A binder that lies along a β-strand faces a double chemical problem: its backbone must find hydrogen-bond partners, while its side chains, pointing alternately to either side, must suit different surfaces. Here that strand belonged to a transferrin-binding protein-like solute binding protein from Paralysiella testudinis, and the binder was a 73-residue miniprotein. All structures and binding effects described here were predicted by computation, not measured.

Target sequence: MSYARYGVVKVDGNPIVFAQGNLSTDTPTTGKATYEGLSVHVAGSAAPITGDSRFDVDFGAKKLIGVVGVAGGGIELSADITGNTFSGTHQISGVQTQGAFYGPQAAELSGTYSNKAANYNGAFGAVKQP

Starting binder: MKKIEVEIKDGIIKMEIDGKVALEVAGVTEKQAEKVVKFLLKNGFEEKDGKLVQKKDILSPEEIIKEIMKLLQ

Modelled complex:
């Protein structure tokens, strides 16, 4: 990735997940794209674990659906797009997702997710596929 | 003295304090990784077995994290 960075910080406290970078200023408003990348997942006090991520983005419908891989399965993420950002709550699990597009023509996406009831959170970063 | 180790590999910076992850950042460019390695070597870290290990207690864990995040901007 060249435009976004994501991760977790934990020093003597609760873990803090983050995503940041050079925001897209020309995010598409039509068309569809697939993004692939990685994720970091934090459950309770356990050590962070790295997983895969994949996102299907419909810029016309302003919808994003993703999956982040974790040990023993995956977490599905759902969000609505507003400009160069996205946010949403998954209807079944209640996991909350927030993030943004980065780089020219939304070349990358990155964000965070959380589920307080299930005591986990994480961050992800992915690159638009050809 | 706490054992601070930093591993920089495949666009990921992972810092451990006494074997516990204190920082993990992904999406790090090679240029950013080079800046972080240079910073650590100038501030009491030495290369050992593919990791950077703190040998001089010059900076606190919080100071190290703050400077790493600044270098990634």

In the starting model, Ala22, Glu24 and Ala26 of the binder's third strand made backbone hydrogen bonds with target Lys10, Val8 and Tyr6, respectively. Binder Val21 rested against target Pro48, and binder Val25 and Met69 against target Phe18. From the binder's second helix, Leu72 formed a backbone hydrogen bond to target Arg5. Each candidate carried mutations in the incumbent, the best binder so far, and was compared with it.

## Candidate 1

With Leu23Phe and Val25Leu, predicted affinity fell. Leu23 had only grazed target Val8 and Val9, whereas phenylalanine settled against target Val9 and Phe18. Leucine at 25 kept valine's contact with that same Phe18. The added nonpolar contact did not explain the loss.

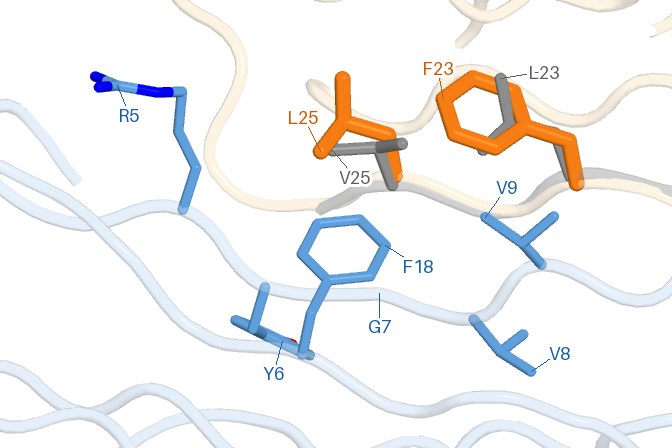
Leu23Phe and Val25Leu near target Val9 and Phe18, with old side chains gray, new ones orange and target residues blue. The close-ups each come from a single predicted structure, whose polar contacts are dashed; the text goes by what most predictions agree on, which may be fewer bonds.

## Candidate 2

Leu23Tyr with Glu24Phe also underperformed in silico. Tyrosine reached target Val9 and Phe18, while phenylalanine traded glutamate's hydrogen bond to target Thr50 for packing against it and Val40. The binder shifted, however, and its Met69 left target Phe18, suggesting that the new rings were accommodated at a cost.

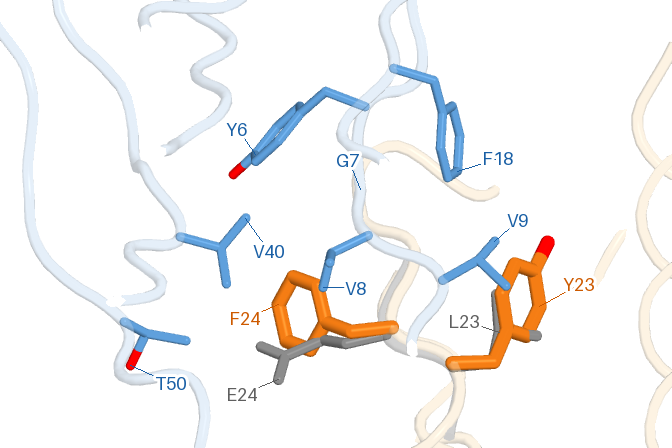
Leu23Tyr and Glu24Phe with target Val9, Phe18, Val40 and Thr50.

## Candidate 3

Leu23Arg and Ala26Val were strongly disfavored by the calculation. No reliable binding arrangement emerged. A charge facing target Val8 and Val9, or a branched side chain beside target Tyr6, could have been responsible.

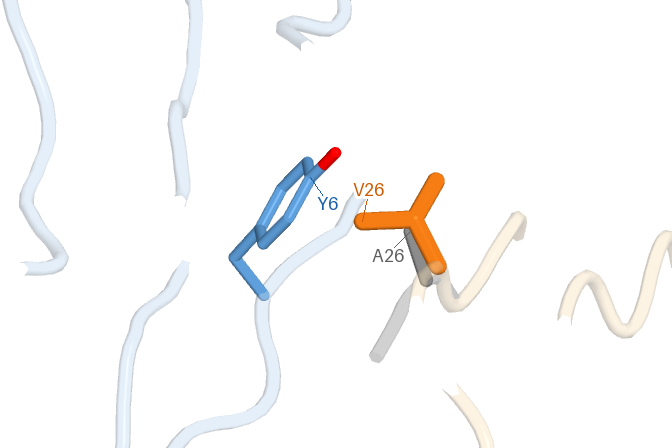
Ala26Val beside target Tyr6, laid onto the incumbent's pose.

## Candidate 4

The Leu23Ala, Glu24Val variant was a poorer predicted binder. Alanine met target Val9; valine kept the backbone bond to target Val8 and touched Val40, but could not hydrogen-bond to Thr50. The contacts did not establish which mutation was costly.

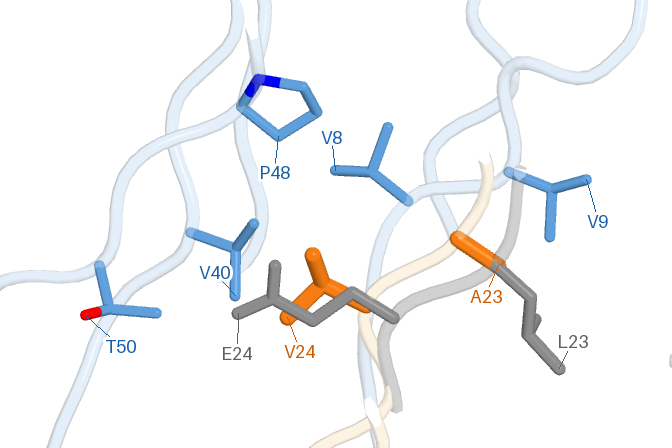
Leu23Ala and Glu24Val with target Val8, Val9, Val40 and Thr50.

## Candidate 5

Leu23Arg paired with Leu72Phe came out behind in the prediction. The binder docked differently: arginine hydrogen-bonded to target Gln20, and residue 72 exchanged its bond to target Arg5 for packing against Val11 and Ile16. These new contacts apparently did not compensate for the original arrangement.

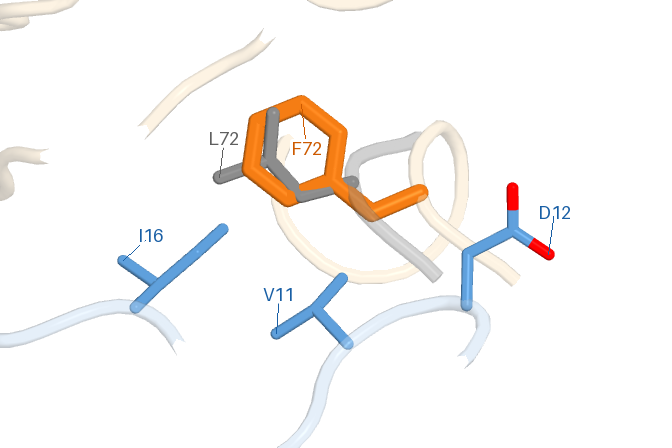
Leu72Phe near target Val11 and Ile16, with the old binder laid onto the new pose.

## Candidate 6

Predicted affinity dropped with Leu23Ile and Glu62His. Isoleucine, like leucine, only brushed target Val8 and Val9. Histidine preserved the helix's contact with target Val11 and removed a negative charge near target Asp12. That should have eased repulsion, so the contacts left the decline unexplained.

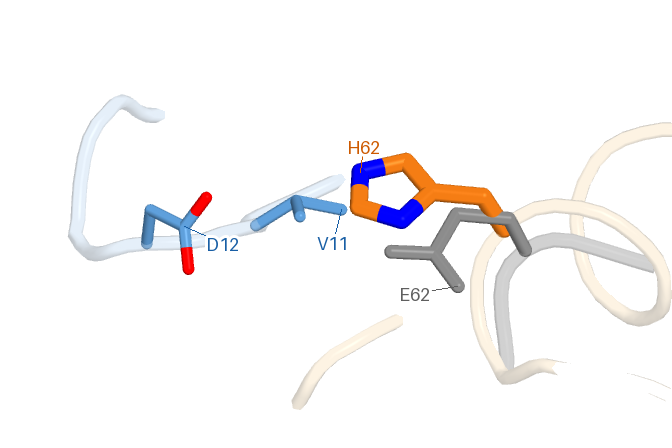
Glu62His beside target Val11 and Asp12.

## Candidate 7

Ile12Thr and Lys20Glu outperformed the incumbent in silico. Neither position, on the binder's second and third strands, touched the target consistently before or after, and binder Glu24 even lost its hydrogen bond to target Thr50. An indirect effect on the binder's fold or charge was possible, but the contacts offered no explanation. Both mutations were carried forward in the new incumbent.

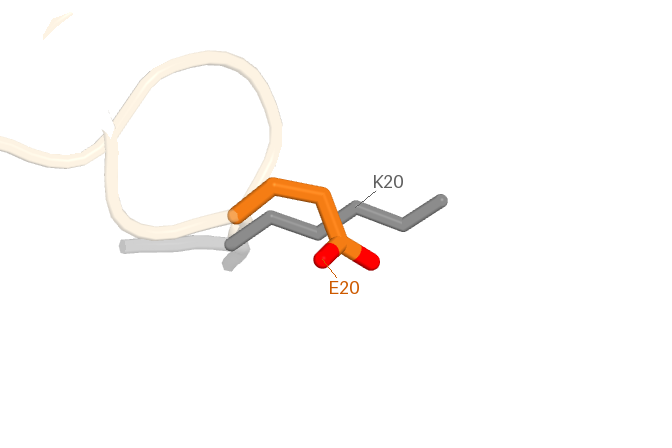
Lys20Glu, with no target residue close enough to be drawn.

## Candidate 8

With Gly27Glu and Leu72Glu, predicted affinity fell sharply. Loop residue Gly27 had skimmed target Met1, Ala4 and Arg5; glutamate hydrogen-bonded to target Met1, Tyr6 and the Leu38 backbone. Meanwhile, residue 72 lost its packing and bond to target Arg5, and binder Val25 left target Phe18. The new polar contacts may have come at the expense of this seating.

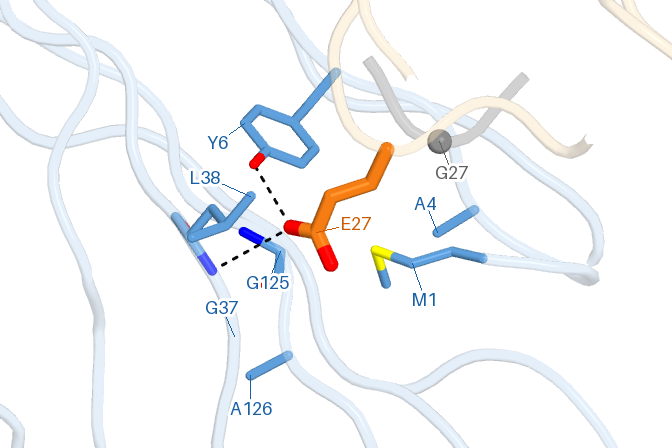
Gly27Glu among target Met1, Tyr6 and Leu38.

## Candidate 9

The calculation disfavored Gln32Glu with Leu72Ile. On the binder's first helix, glutamate turned a marginal contact with target Arg5 into a salt bridge. Isoleucine kept the backbone bond to that arginine but lost leucine's packing. Salt bridges must repay the cost of shedding water, so this one may have contributed little.

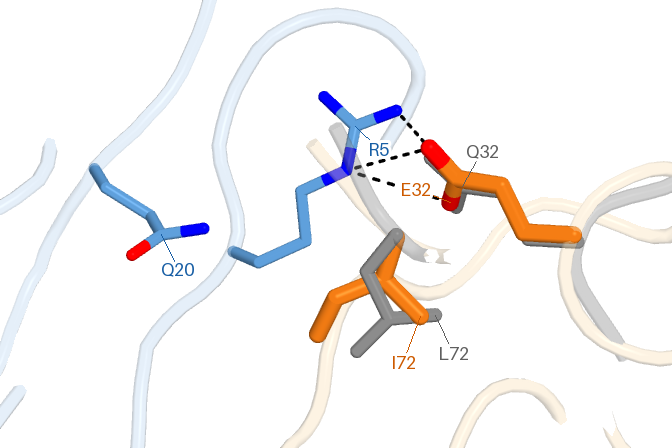
Gln32Glu and Leu72Ile near target Arg5 and Gln20.

## Candidate 10

Ala26Glu with Gly27Tyr came out far behind in the prediction. The complex could not be modelled with confidence. A carboxylate may have suited the surface around target Tyr6 poorly, or the adjoining binder loop may have needed glycine's flexibility.

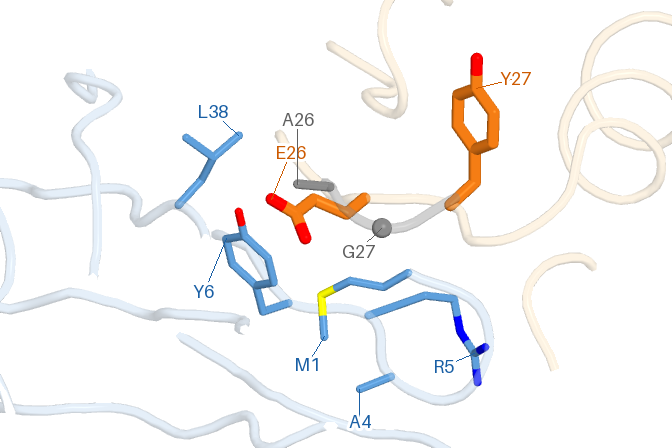
Ala26Glu and Gly27Tyr near target Met1, Tyr6 and Leu38, laid onto the incumbent's pose.

## Candidate 11

Val21Asp and Leu72Ala made a much poorer predicted binder. Aspartate still lay against target Pro48, but now presented a charge to a nonpolar ring. Alanine retained the backbone bond to target Arg5 without leucine's packing. Either loss of hydrophobic character could have mattered.

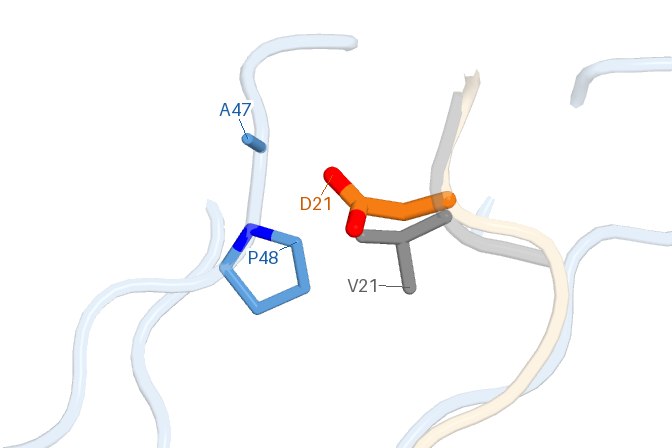
Val21Asp beside target Ala47 and Pro48.

## Candidate 12

Ala26Tyr with Leu72Glu left predicted affinity about the same. Tyrosine kept alanine's hold on target Tyr6 and extended to Gly7, Val40 and Thr50. Glutamate lost contact with the target, and binder Val21 left target Pro48, although binder Met69 gained a backbone bond to target Gln20. Gains and losses may have cancelled, and the incumbent stayed.

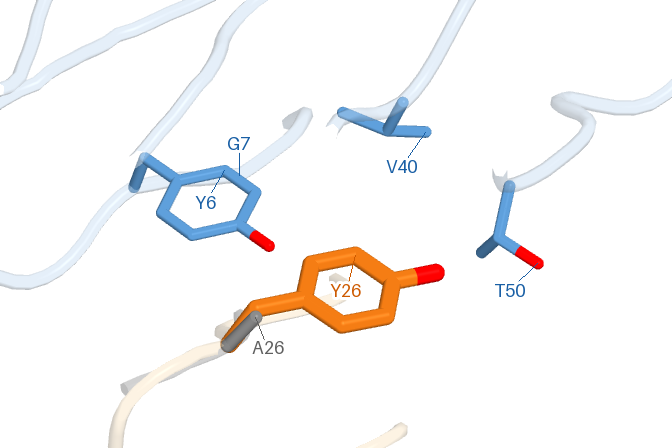
Ala26Tyr with target Tyr6, Gly7, Val40 and Thr50.

## Candidate 13

Leu23Pro and Glu24Gln underperformed badly in silico. No dependable docked structure was obtained. Proline lacks an amide hydrogen and distorts β-strands, so it plausibly disturbed the pairing with target Val8 next door, though glutamine's part could not be separated.

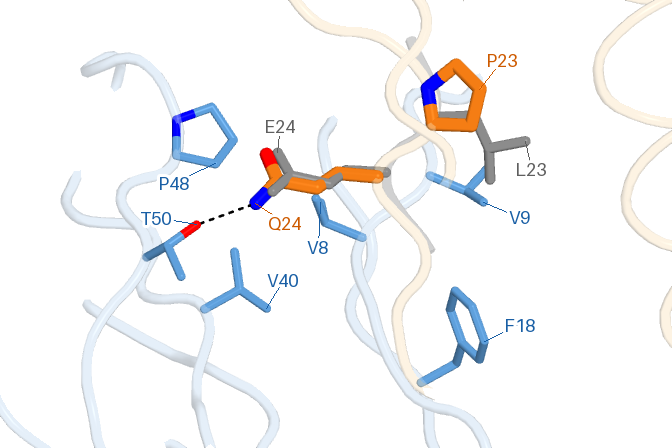
Leu23Pro and Glu24Gln near target Val8, Val9, Phe18 and Thr50.

## Candidate 14

Predicted affinity plunged with Val25Thr and Thr29Val. The binder's placement became uncertain. Threonine resembles valine in shape but would bring a hydroxyl to the nonpolar contact with target Phe18. That seemed the likelier cause, since loop residue Thr29 had only grazed target Met1 and Ser2.

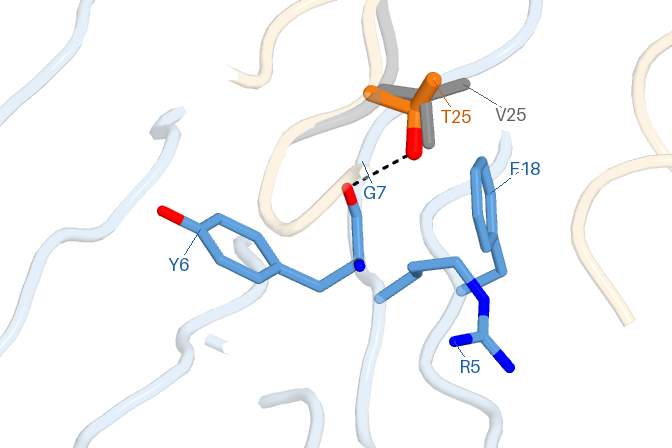
Val25Thr near target Arg5, Tyr6, Gly7 and Phe18.

## Candidate 15

Lys51Phe and Lys66Asn made no appreciable difference to the prediction. These positions, on the binder's fifth strand and second helix, had no persistent target contact in either form. Neither mutation was kept.

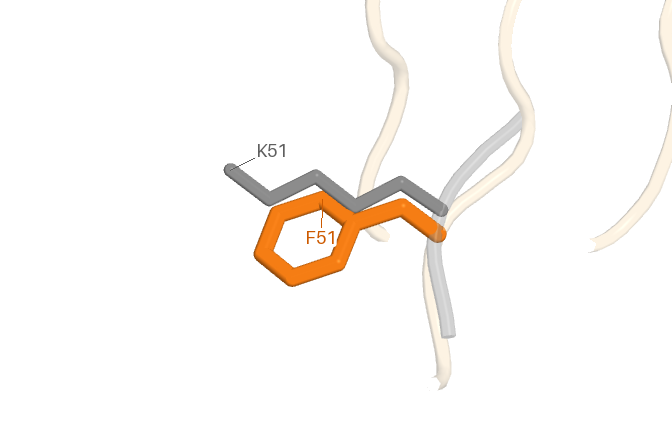
Lys51Phe, with no target residue near enough to be shown.

## Candidate 16

With Glu24Phe and Ala26Phe, predicted affinity rose. The backbone bonds to target Val8 and Tyr6 survived. Where alanine had touched only target Tyr6, Phe26 also covered Leu38, Val40 and Thr50, while Phe24 added no packing. Burial of this largely nonpolar patch probably helped, though removing glutamate's charge could also have contributed. This candidate became the incumbent.

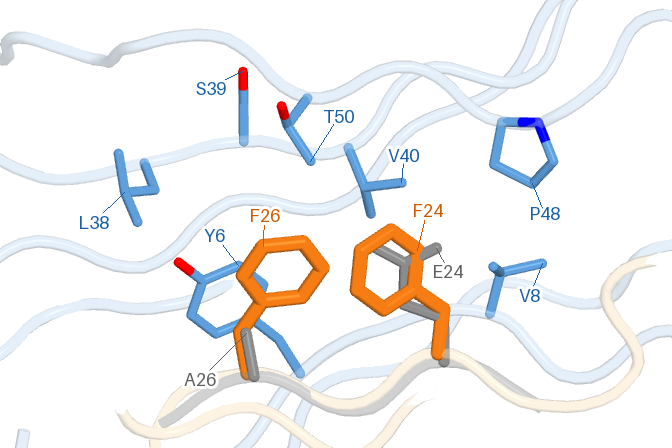
Glu24Phe and Ala26Phe with target Tyr6, Val8, Leu38, Val40 and Thr50.

## Candidate 17

Phe24Tyr with Leu72Met came out level in the prediction. Tyrosine added packing against target Thr50, and methionine against target Arg5, both keeping their backbone bonds. Binder Phe26, however, lost touch with target Leu38. These modest exchanges may have balanced, and the incumbent remained.

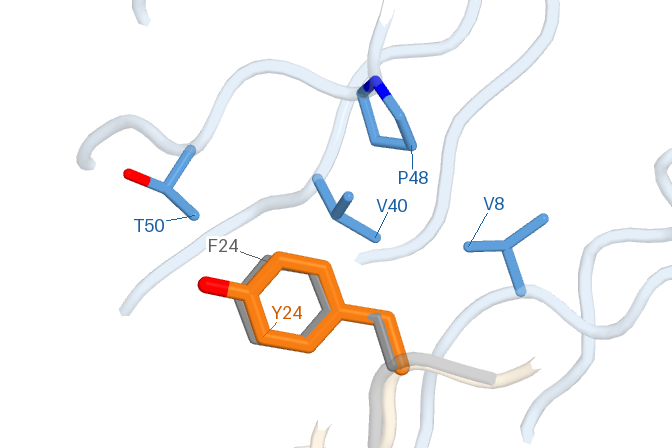
Phe24Tyr with target Val8, Val40, Pro48 and Thr50.

## The resulting binder

The best design was candidate 16, carrying Ile12Thr, Lys20Glu, Glu24Phe and Ala26Phe. It was a far better predicted binder than the starting protein, with a confidently modelled interface.

Final binder: MKKIEVEIKDGTIKMEIDGEVALFVFGVTEKQAEKVVKFLLKNGFEEKDGKLVQKKDILSPEEIIKEIMKLLQ

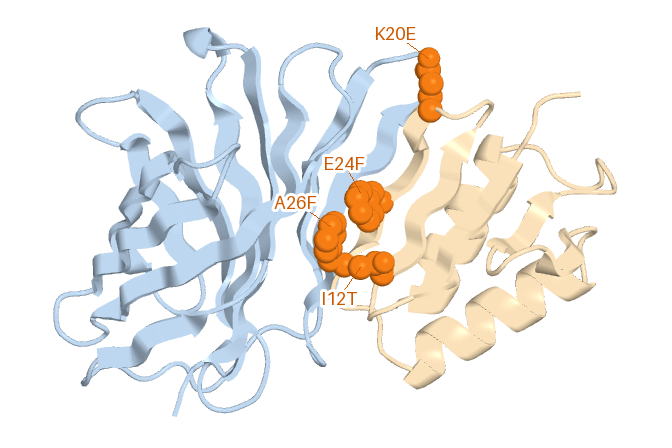
The final complex, with the target pale blue, the binder pale orange and side chains that differ from the start as orange spheres.

## What the target wants

The predictions favored an intact strand pairing, joining binder positions 22, 24 and 26 to target Lys10, Val8 and Tyr6. On that frame they favored an aromatic ring at 26, covering target Tyr6, Leu38, Val40 and Thr50, and accepted phenylalanine or tyrosine at 24. Nonpolar side chains completed the interface: binder Val21 against target Pro48, and binder Val25 and Met69 against target Phe18. Leucine or methionine served at 72, beside target Arg5.

Every candidate that replaced binder Leu23 or Gly27 fared worse, which argued for retaining both. Proline within the pairing strand, charge at 21 or 26, and a hydroxyl at 25 accompanied large predicted losses and appeared best avoided. Because mutations came in pairs, these individual preferences remained inferences.